# Side-chain changes in a minibinder against Cse2/CasB

The target is the type I-E CRISPR-associated protein Cse2/CasB from Shewanella xiamenensis, a subunit of the Cascade surveillance complex.

Target sequence: MSNLSPELSCLRWWQTLFLPAEQLKEHGLQTAPTLYKAQLKRCDSLSAIMLTEGFRALWLSLPTEIIEKATEQDFACWATLAGVLVYVKRDSKQKLAQVAGNKADGDKSVVSELRFAQLQDAKNAEELLRRMRRVLQQVDHEASVIALIKDVQQWFVEHYNFRPERADKRIAVQWAMDYYRAASAKK

The starting design is an 87-residue minibinder with this sequence: SSEPFNFSNLGGLKRFLEEQQKKLDPNQARVLQLVKEFLQRAYDSGIPQTTGEITDDMLDIIDENEPDKKKRNELAEVIAELLRRAQ

Predicted complex (target, then binder):
């Protein structure tokens, strides 16, 4: 097990799936079996994800205290992350909502307002997974992995623990600010 | 949205899609044909579905059948207008 934060452990797990072996050696990591990606990409539900070797590898990479203290909702959060992150092929510095808002051709954003609104309206983890995968496909599978990890964690906190009273701290509002700022950019 | 999808003007929605099919390339027209057939099946099932569920299914039909992301966005705009007409 590691001294890493759970977020960094998850990032390292993603790296074992997508980075070439040379880059993994810099972190003391080995390439994950290609089976992990294939199985996770085909799962359409959290229950299916929870039964995969790829998810088990993520789960067992987390700090021991995180595993021991995890609630049902924490377990679901990590399963959701496994299903979302397997759809990210390339890490970058831009958050998902920023990339989604970037202009494609003309004045239209890479991700349509309808698809973005559906993501903002997710009511449960299954909808979040389905709609994030749709957005990731539209942005050619490239977004900040660490920001996605934090976004999904925040989404779960808001839906199962505590929704911030200030609107500007809520994840859907933060996504809207990122999306429309990117959609409005000229330079 | 968690509101039930309004099928009361399904005929009007189908006619709107048919008009859009005439303006689009052959594959986009085929995708809208699949959406039309989906809406009819959803109505015929008698099972209430939310607007969010119907929308997810229509977008998945687009994504499964149109490989070009720009054309997927064009089709999503058609779906957005369909949803406005259904409300």

The site on the target includes the helical residues L114, R115, Q118, D121, R130, R131, R134 and Q138, the strand residues K108 and S109, and the loop residues V110, S112 and K123. The binder faces it mainly with helices 3 and 4.

All structures and binding outcomes here are predictions, with no affinity measurements behind them. Each design is built on and compared with the incumbent, the best design so far. Residues numbered above 100 always belong to the target, and all changes are in the binder.

## T55Q

T55, in binder helix 3, packs against target L114 and Q118. With glutamine in its place, predicted affinity decreases sharply, and the change is dropped.

The variant cannot be placed on the target with confidence, so its contacts are unknown. A compact, branched threonine may fit a space that the longer, more polar glutamine cannot.

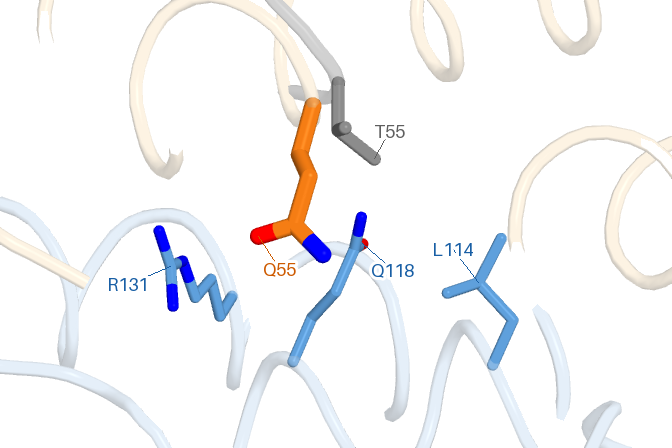
T55Q beside target L114, Q118 and R131, with the old side chain in gray, the new one in orange and target residues in blue. Each close-up shows one of several predicted models, with close polar atoms joined by dashes; the discussion ignores those that don't recur across predictions.

## R72K

R72, in helix 4, hydrogen-bonds to target Q138 and lies close to the like-charged R115. The lysine variant is predicted to bind more weakly and is not kept.

K72 only grazes those residues. Binder N73 also loses its hydrogen bond to Q138 and K69 stops packing on D140, although E77 gains a salt bridge to K108. Lysine probably suffers from keeping the positive charge while giving up the hydrogen bond.

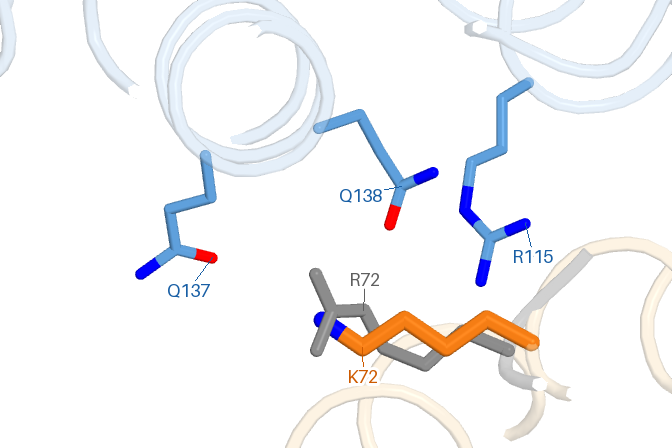
R72K with target R115, Q137 and Q138.

## E77S

E77, in helix 4, makes only glancing contact with target K108 and S112. Shortening it to serine is predicted to be neutral, so the incumbent stands.

S77 has no persistent contact with the target. The glutamate seems to contribute little here, despite the nearby lysine.

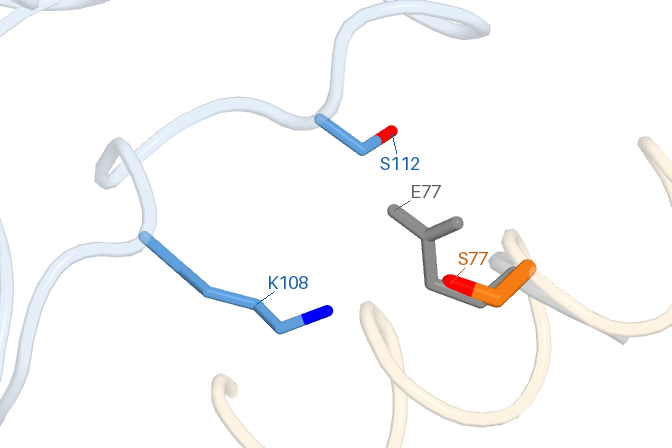
E77S with target K108 and S112.

## A80V

A80, in helix 4, rests against target L114. The predicted effect of valine is strongly negative, and alanine stays.

V80 still packs on L114, but binder L83 no longer does. The extra bulk may hold the helix away from the leucine, and a β-branched residue is also less suited to a helix than alanine.

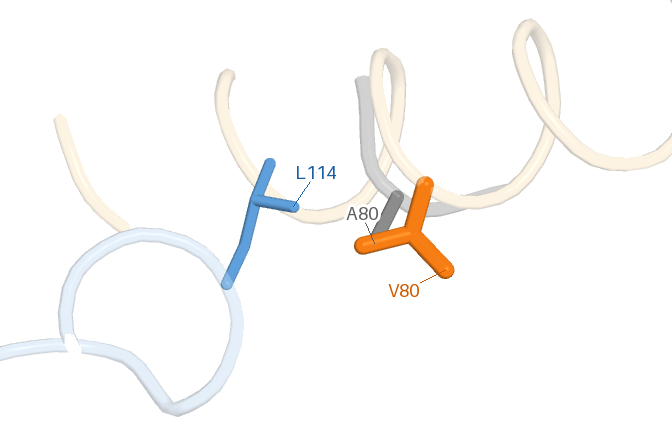
A80V with target L114.

## A80F

The same alanine against target L114 is next replaced by phenylalanine. This change is predicted to be highly deleterious and is discarded.

No reliable binding pose emerges. Taken with the valine result, this suggests that position 80 has little room, and that added hydrophobic surface does not make up for a poor fit.

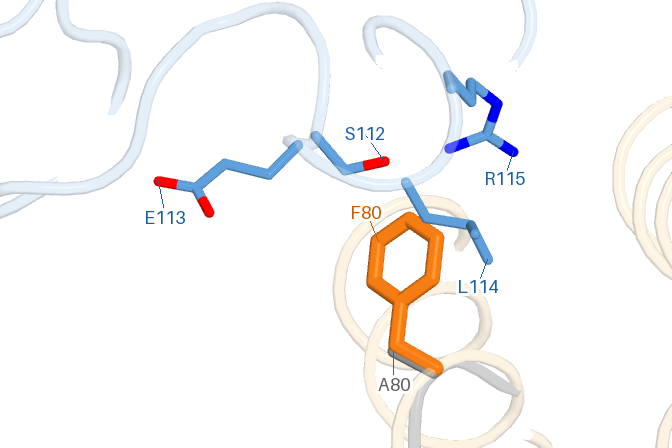
A80F laid onto the incumbent's pose, with target S112, E113, L114 and R115.

## K70A

K70, in helix 4, packs against target D105 and forms a salt bridge with it. Alanine leaves predicted affinity essentially unchanged, and the incumbent is retained.

A70 makes no lasting target contact, so the salt bridge appears dispensable. An ion pair at the edge of an interface often adds little, because water solvates both partners well.

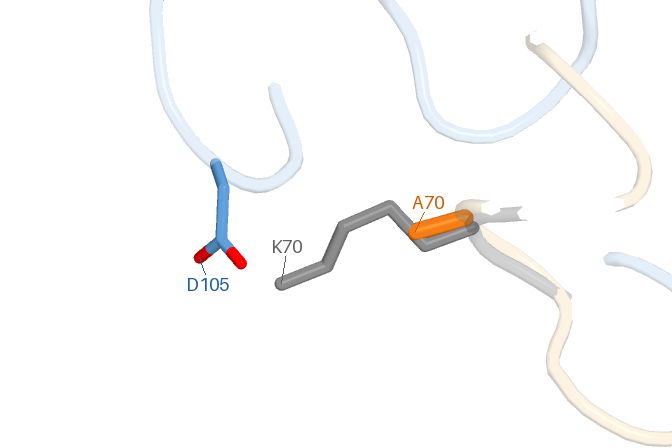
K70A with target D105.

## N73T

N73, in helix 4, hydrogen-bonds to the backbone of target V110 and to R115 and Q138. With threonine, the modelled interface deteriorates greatly, and the change is rejected.

T73 packs on K108 and S112 instead. Contacts also rearrange along binder helix 3: D56 loses its salt bridge and backbone hydrogen bond to R134, and L59 leaves that arginine. New salt bridges from D56 to R130 and D60 to R115, and a hydrogen bond from D63 to Q138, do not compensate. Threonine likely lacks the reach and the paired donor and acceptor that let asparagine link its partners.

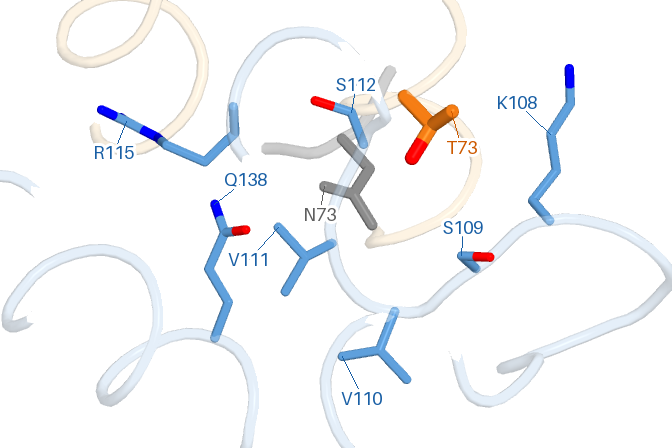
N73T with target K108, S109, V110, V111, S112, R115 and Q138.

## R72Q

Binder R72, which hydrogen-bonds to target Q138 while lying near R115, now becomes glutamine. Predicted affinity increases, and this design becomes the incumbent.

Q72 keeps the hydrogen bond to Q138 without placing a positive charge beside R115. Relief of that repulsion is the likely benefit, and lysine offered neither feature. The gain comes even though binder L59 stops packing on L114, D63 loses its salt bridge to R134 and K69 no longer packs on D140.

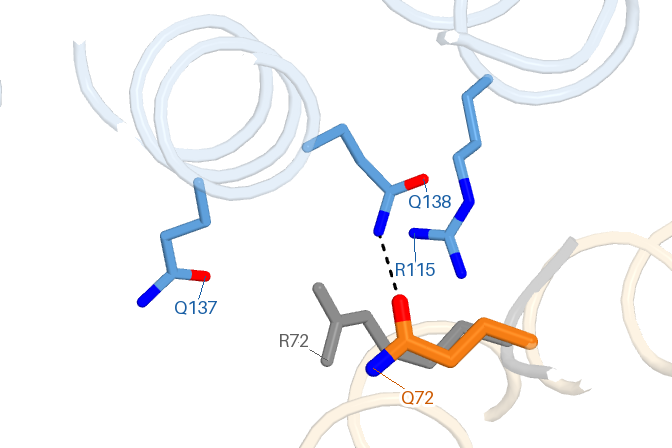
R72Q with target R115, Q137 and Q138.

## E3L

E3 lies in the binder's N-terminal loop and has no regular contact with the target. Leucine has no appreciable predicted effect and is not adopted.

L3 does not engage the target either, which probably explains why exchanging a charge for a hydrophobic group matters so little.

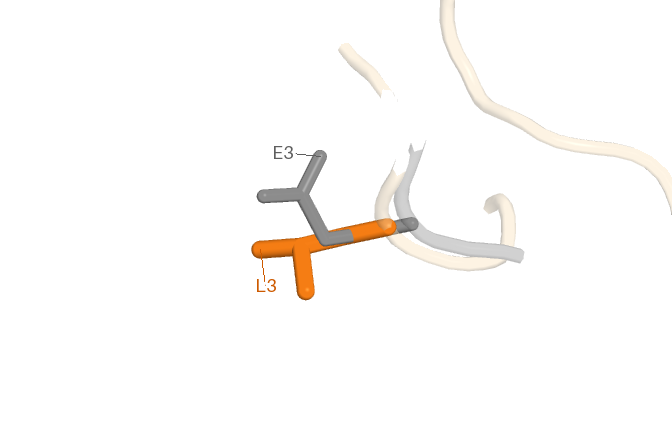
E3L, with no target residue close enough to be drawn.

## D60N

D60, in helix 3, forms salt bridges with target R130 and R134. Its neutral counterpart, asparagine, is predicted to be deleterious, and aspartate remains.

N60 holds only a hydrogen bond to R134. Binder D57 loses its salt bridge to R130, while D63 regains one to R134. Because the two side chains are nearly the same shape, the result points to the negative charge as the useful feature between these arginines.

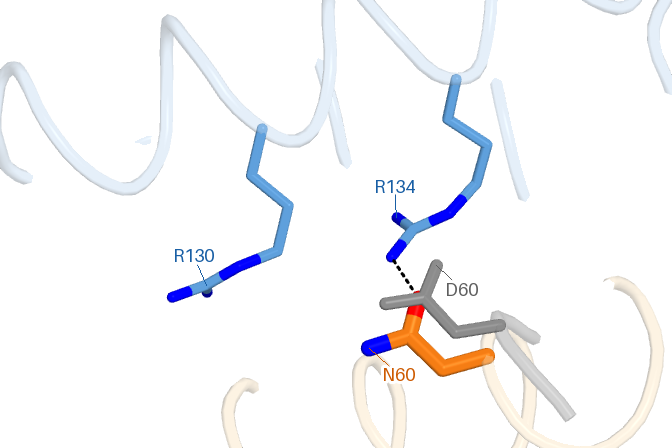
D60N with target R130 and R134.

## L59I

L59, in helix 3, packs against target R115 and R134, whose long side chains offer some nonpolar surface. The isoleucine variant is predicted to bind more weakly and is set aside.

I59 keeps R134 but trades R115 for L114. Binder L83 loses its packing on L114, S1 loses a hydrogen bond to D121, and D56 comes close to the like-charged E127. Branching nearer the backbone plausibly disturbs the fit, even at equal size and similar hydrophobicity.

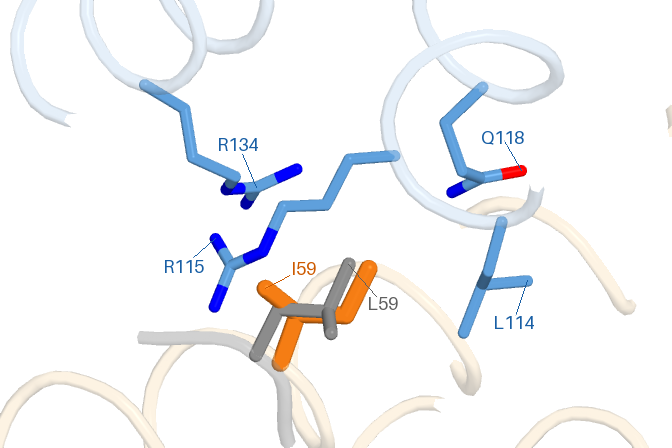
L59I with target L114, R115, Q118 and R134.

## I62E

I62, in helix 3, only brushes target R115. Glutamate causes a large decrease in predicted affinity and is not carried forward.

The variant has no dependable pose, so contacts cannot explain the result. One possibility is that isoleucine supports the binder's own helix packing, which a charged side chain would upset.

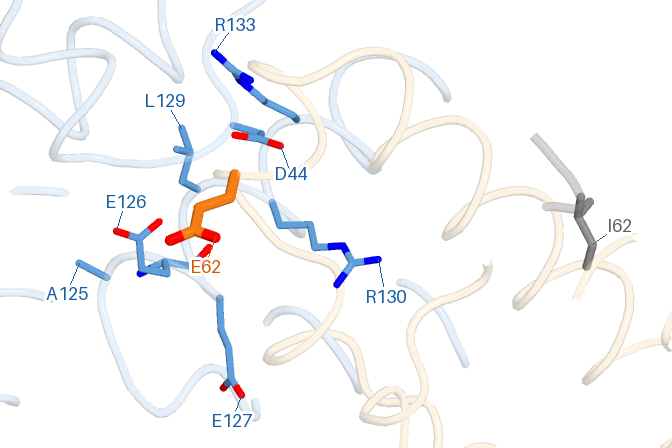
I62E laid onto the incumbent's pose, with target D44, A125, E126, E127, L129, R130 and R133.

## L83A

L83, in helix 4, packs against target L114. Trimming it to alanine has a negative predicted effect, so leucine is kept.

A83 no longer makes steady contact with the target. Binder L59 picks up packing on L114, and S1 loses a hydrogen bond to D121. The likely cost is reduced hydrophobic cover of L114, which L59 does not fully replace.

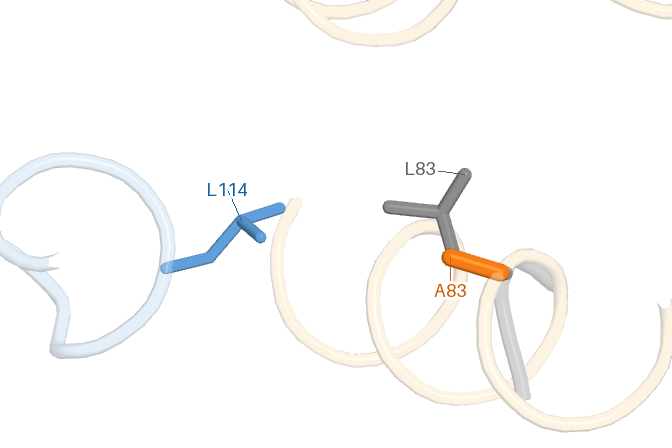
L83A with target L114.

## Q21M

Q21, in helix 1, has no sustained contact with the target. Methionine is predicted to be neutral, leaving the incumbent in place.

M21 also stays clear of the target. The salt bridge from binder K70 to D105 disappears with little consequence, in line with K70A.

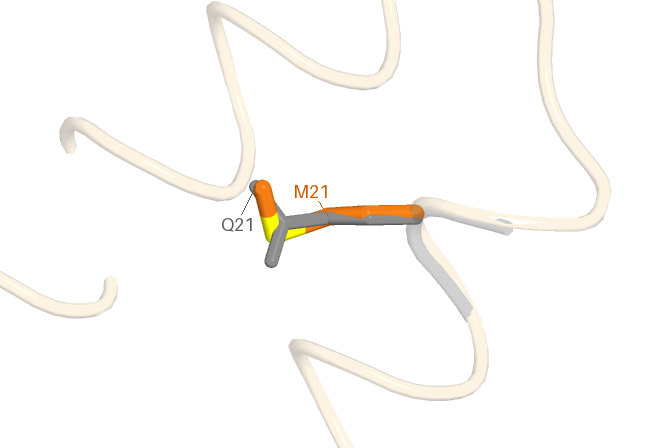
Q21M, with no target residue near enough to be drawn.

## Q72E

The incumbent's Q72 hydrogen-bonds to target Q138. With glutamate, the binder is predicted to bind far more weakly, and glutamine stays.

E72 still hydrogen-bonds to Q138. Elsewhere, L59 packs on L114, D63 pairs with R134 and N73 hydrogen-bonds to R115, while S1 loses a hydrogen bond to D121 and K70 its salt bridge to D105. These shifts do not account for so large an effect. A carboxylate here may be costly to desolvate or may repel the binder's own acidic residues. Of the side chains tried at position 72, the neutral amide fares best.

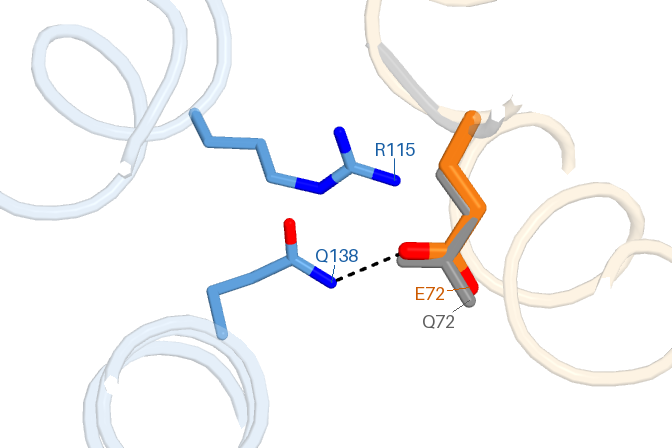
Q72E with target R115 and Q138.

## A76D

A76, in helix 4, lightly touches target S112, L114 and R115. With aspartate, the modelled interface improves, and the design, which also carries R72Q, becomes the incumbent.

D76 packs against S112 and R115, hydrogen-bonds to the serine and forms a salt bridge with the arginine. A short carboxylate seems well placed to serve both. This apparently outweighs the loss of T55 packing on L114, a hydrogen bond from S1 to D121 and the salt bridge from K70 to D105.

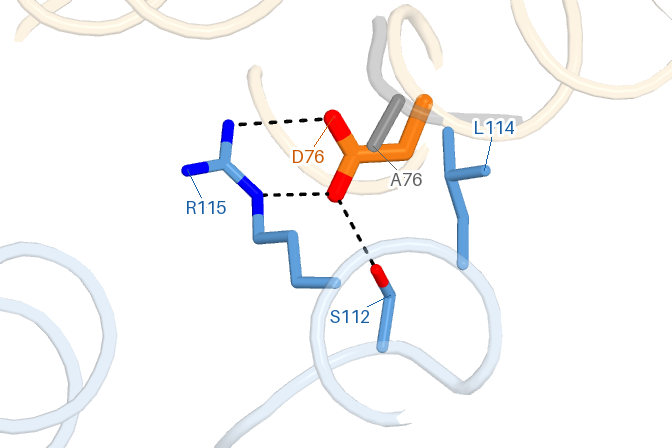
A76D with target S112, L114 and R115.

## I79R

I79, in helix 4, packs against target L114. The predicted effect of arginine is large and negative, and the change is not kept.

R79 makes only marginal contact with L114 and Q118, and the binder shifts on the target. D76 and A80 now pack on L114, but T55 loses its packing on Q118, and the backbone hydrogen bonds from G52 to Q118 and S1 to D121 are lost. A long, charged side chain is probably a poor partner for the leucine, especially on an already basic surface.

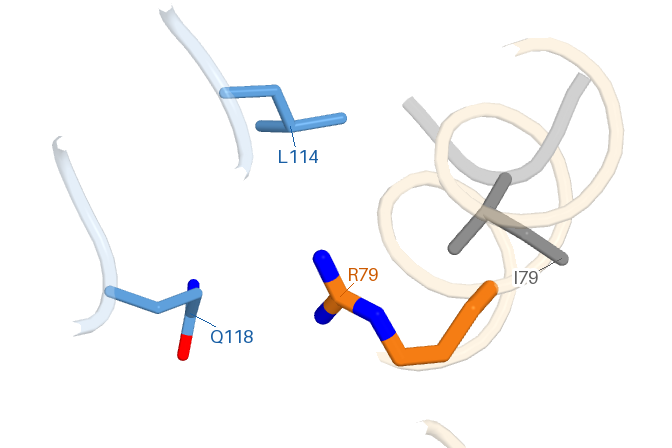
I79R with target L114 and Q118.

## The final design: R72Q/A76D

The best design overall is R72Q/A76D. It is predicted to bind much more tightly than the starting design, and its interface is modelled with confidence.

Final sequence: SSEPFNFSNLGGLKRFLEEQQKKLDPNQARVLQLVKEFLQRAYDSGIPQTTGEITDDMLDIIDENEPDKKKQNELDEVIAELLRRAQ

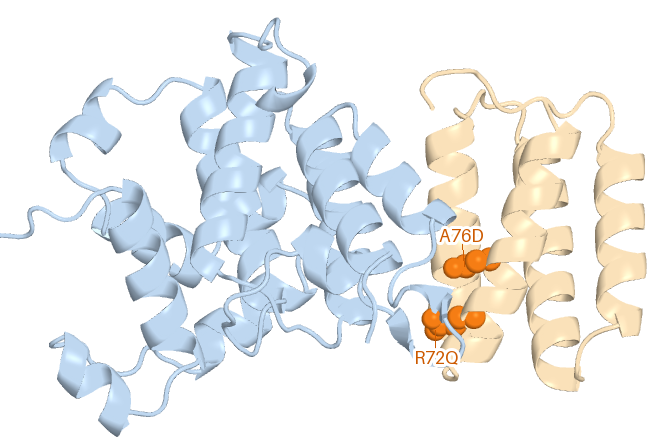
The final complex, with the target in pale blue, the binder in pale orange and the side chains that differ from the start as orange spheres.

## What the target wants from a binder

The predictions favor acidic side chains placed directly against the target's arginines. In the final design, binder D56 pairs with R131 and R134, D57 with R130, D60 with R130 and R134, and D63 and D76 with R115. The changes support this most directly at positions 60 and 76. Negative charge is not favored everywhere, since glutamate at 62 or 72 sharply lowers predicted affinity.

Near target Q138, neutral amides are preferred. Glutamine at 72 supplies a hydrogen bond without a positive charge beside R115, and asparagine at 73 does much better than threonine in the one comparison made, before R72Q.

Around target L114 and Q118, the predictions favor a close steric fit: compact threonine at 55, hydrophobic isoleucine at 79, small alanine at 80 and leucine at 83. Leucine is also preferred at 59, against R115 and R134. They argue against added bulk at 55 or 80, a positive charge at 79, β-branching at 59 and truncation at 83. Positions 3, 21, 70 and 77 tolerate the changes tried, with no predicted gain.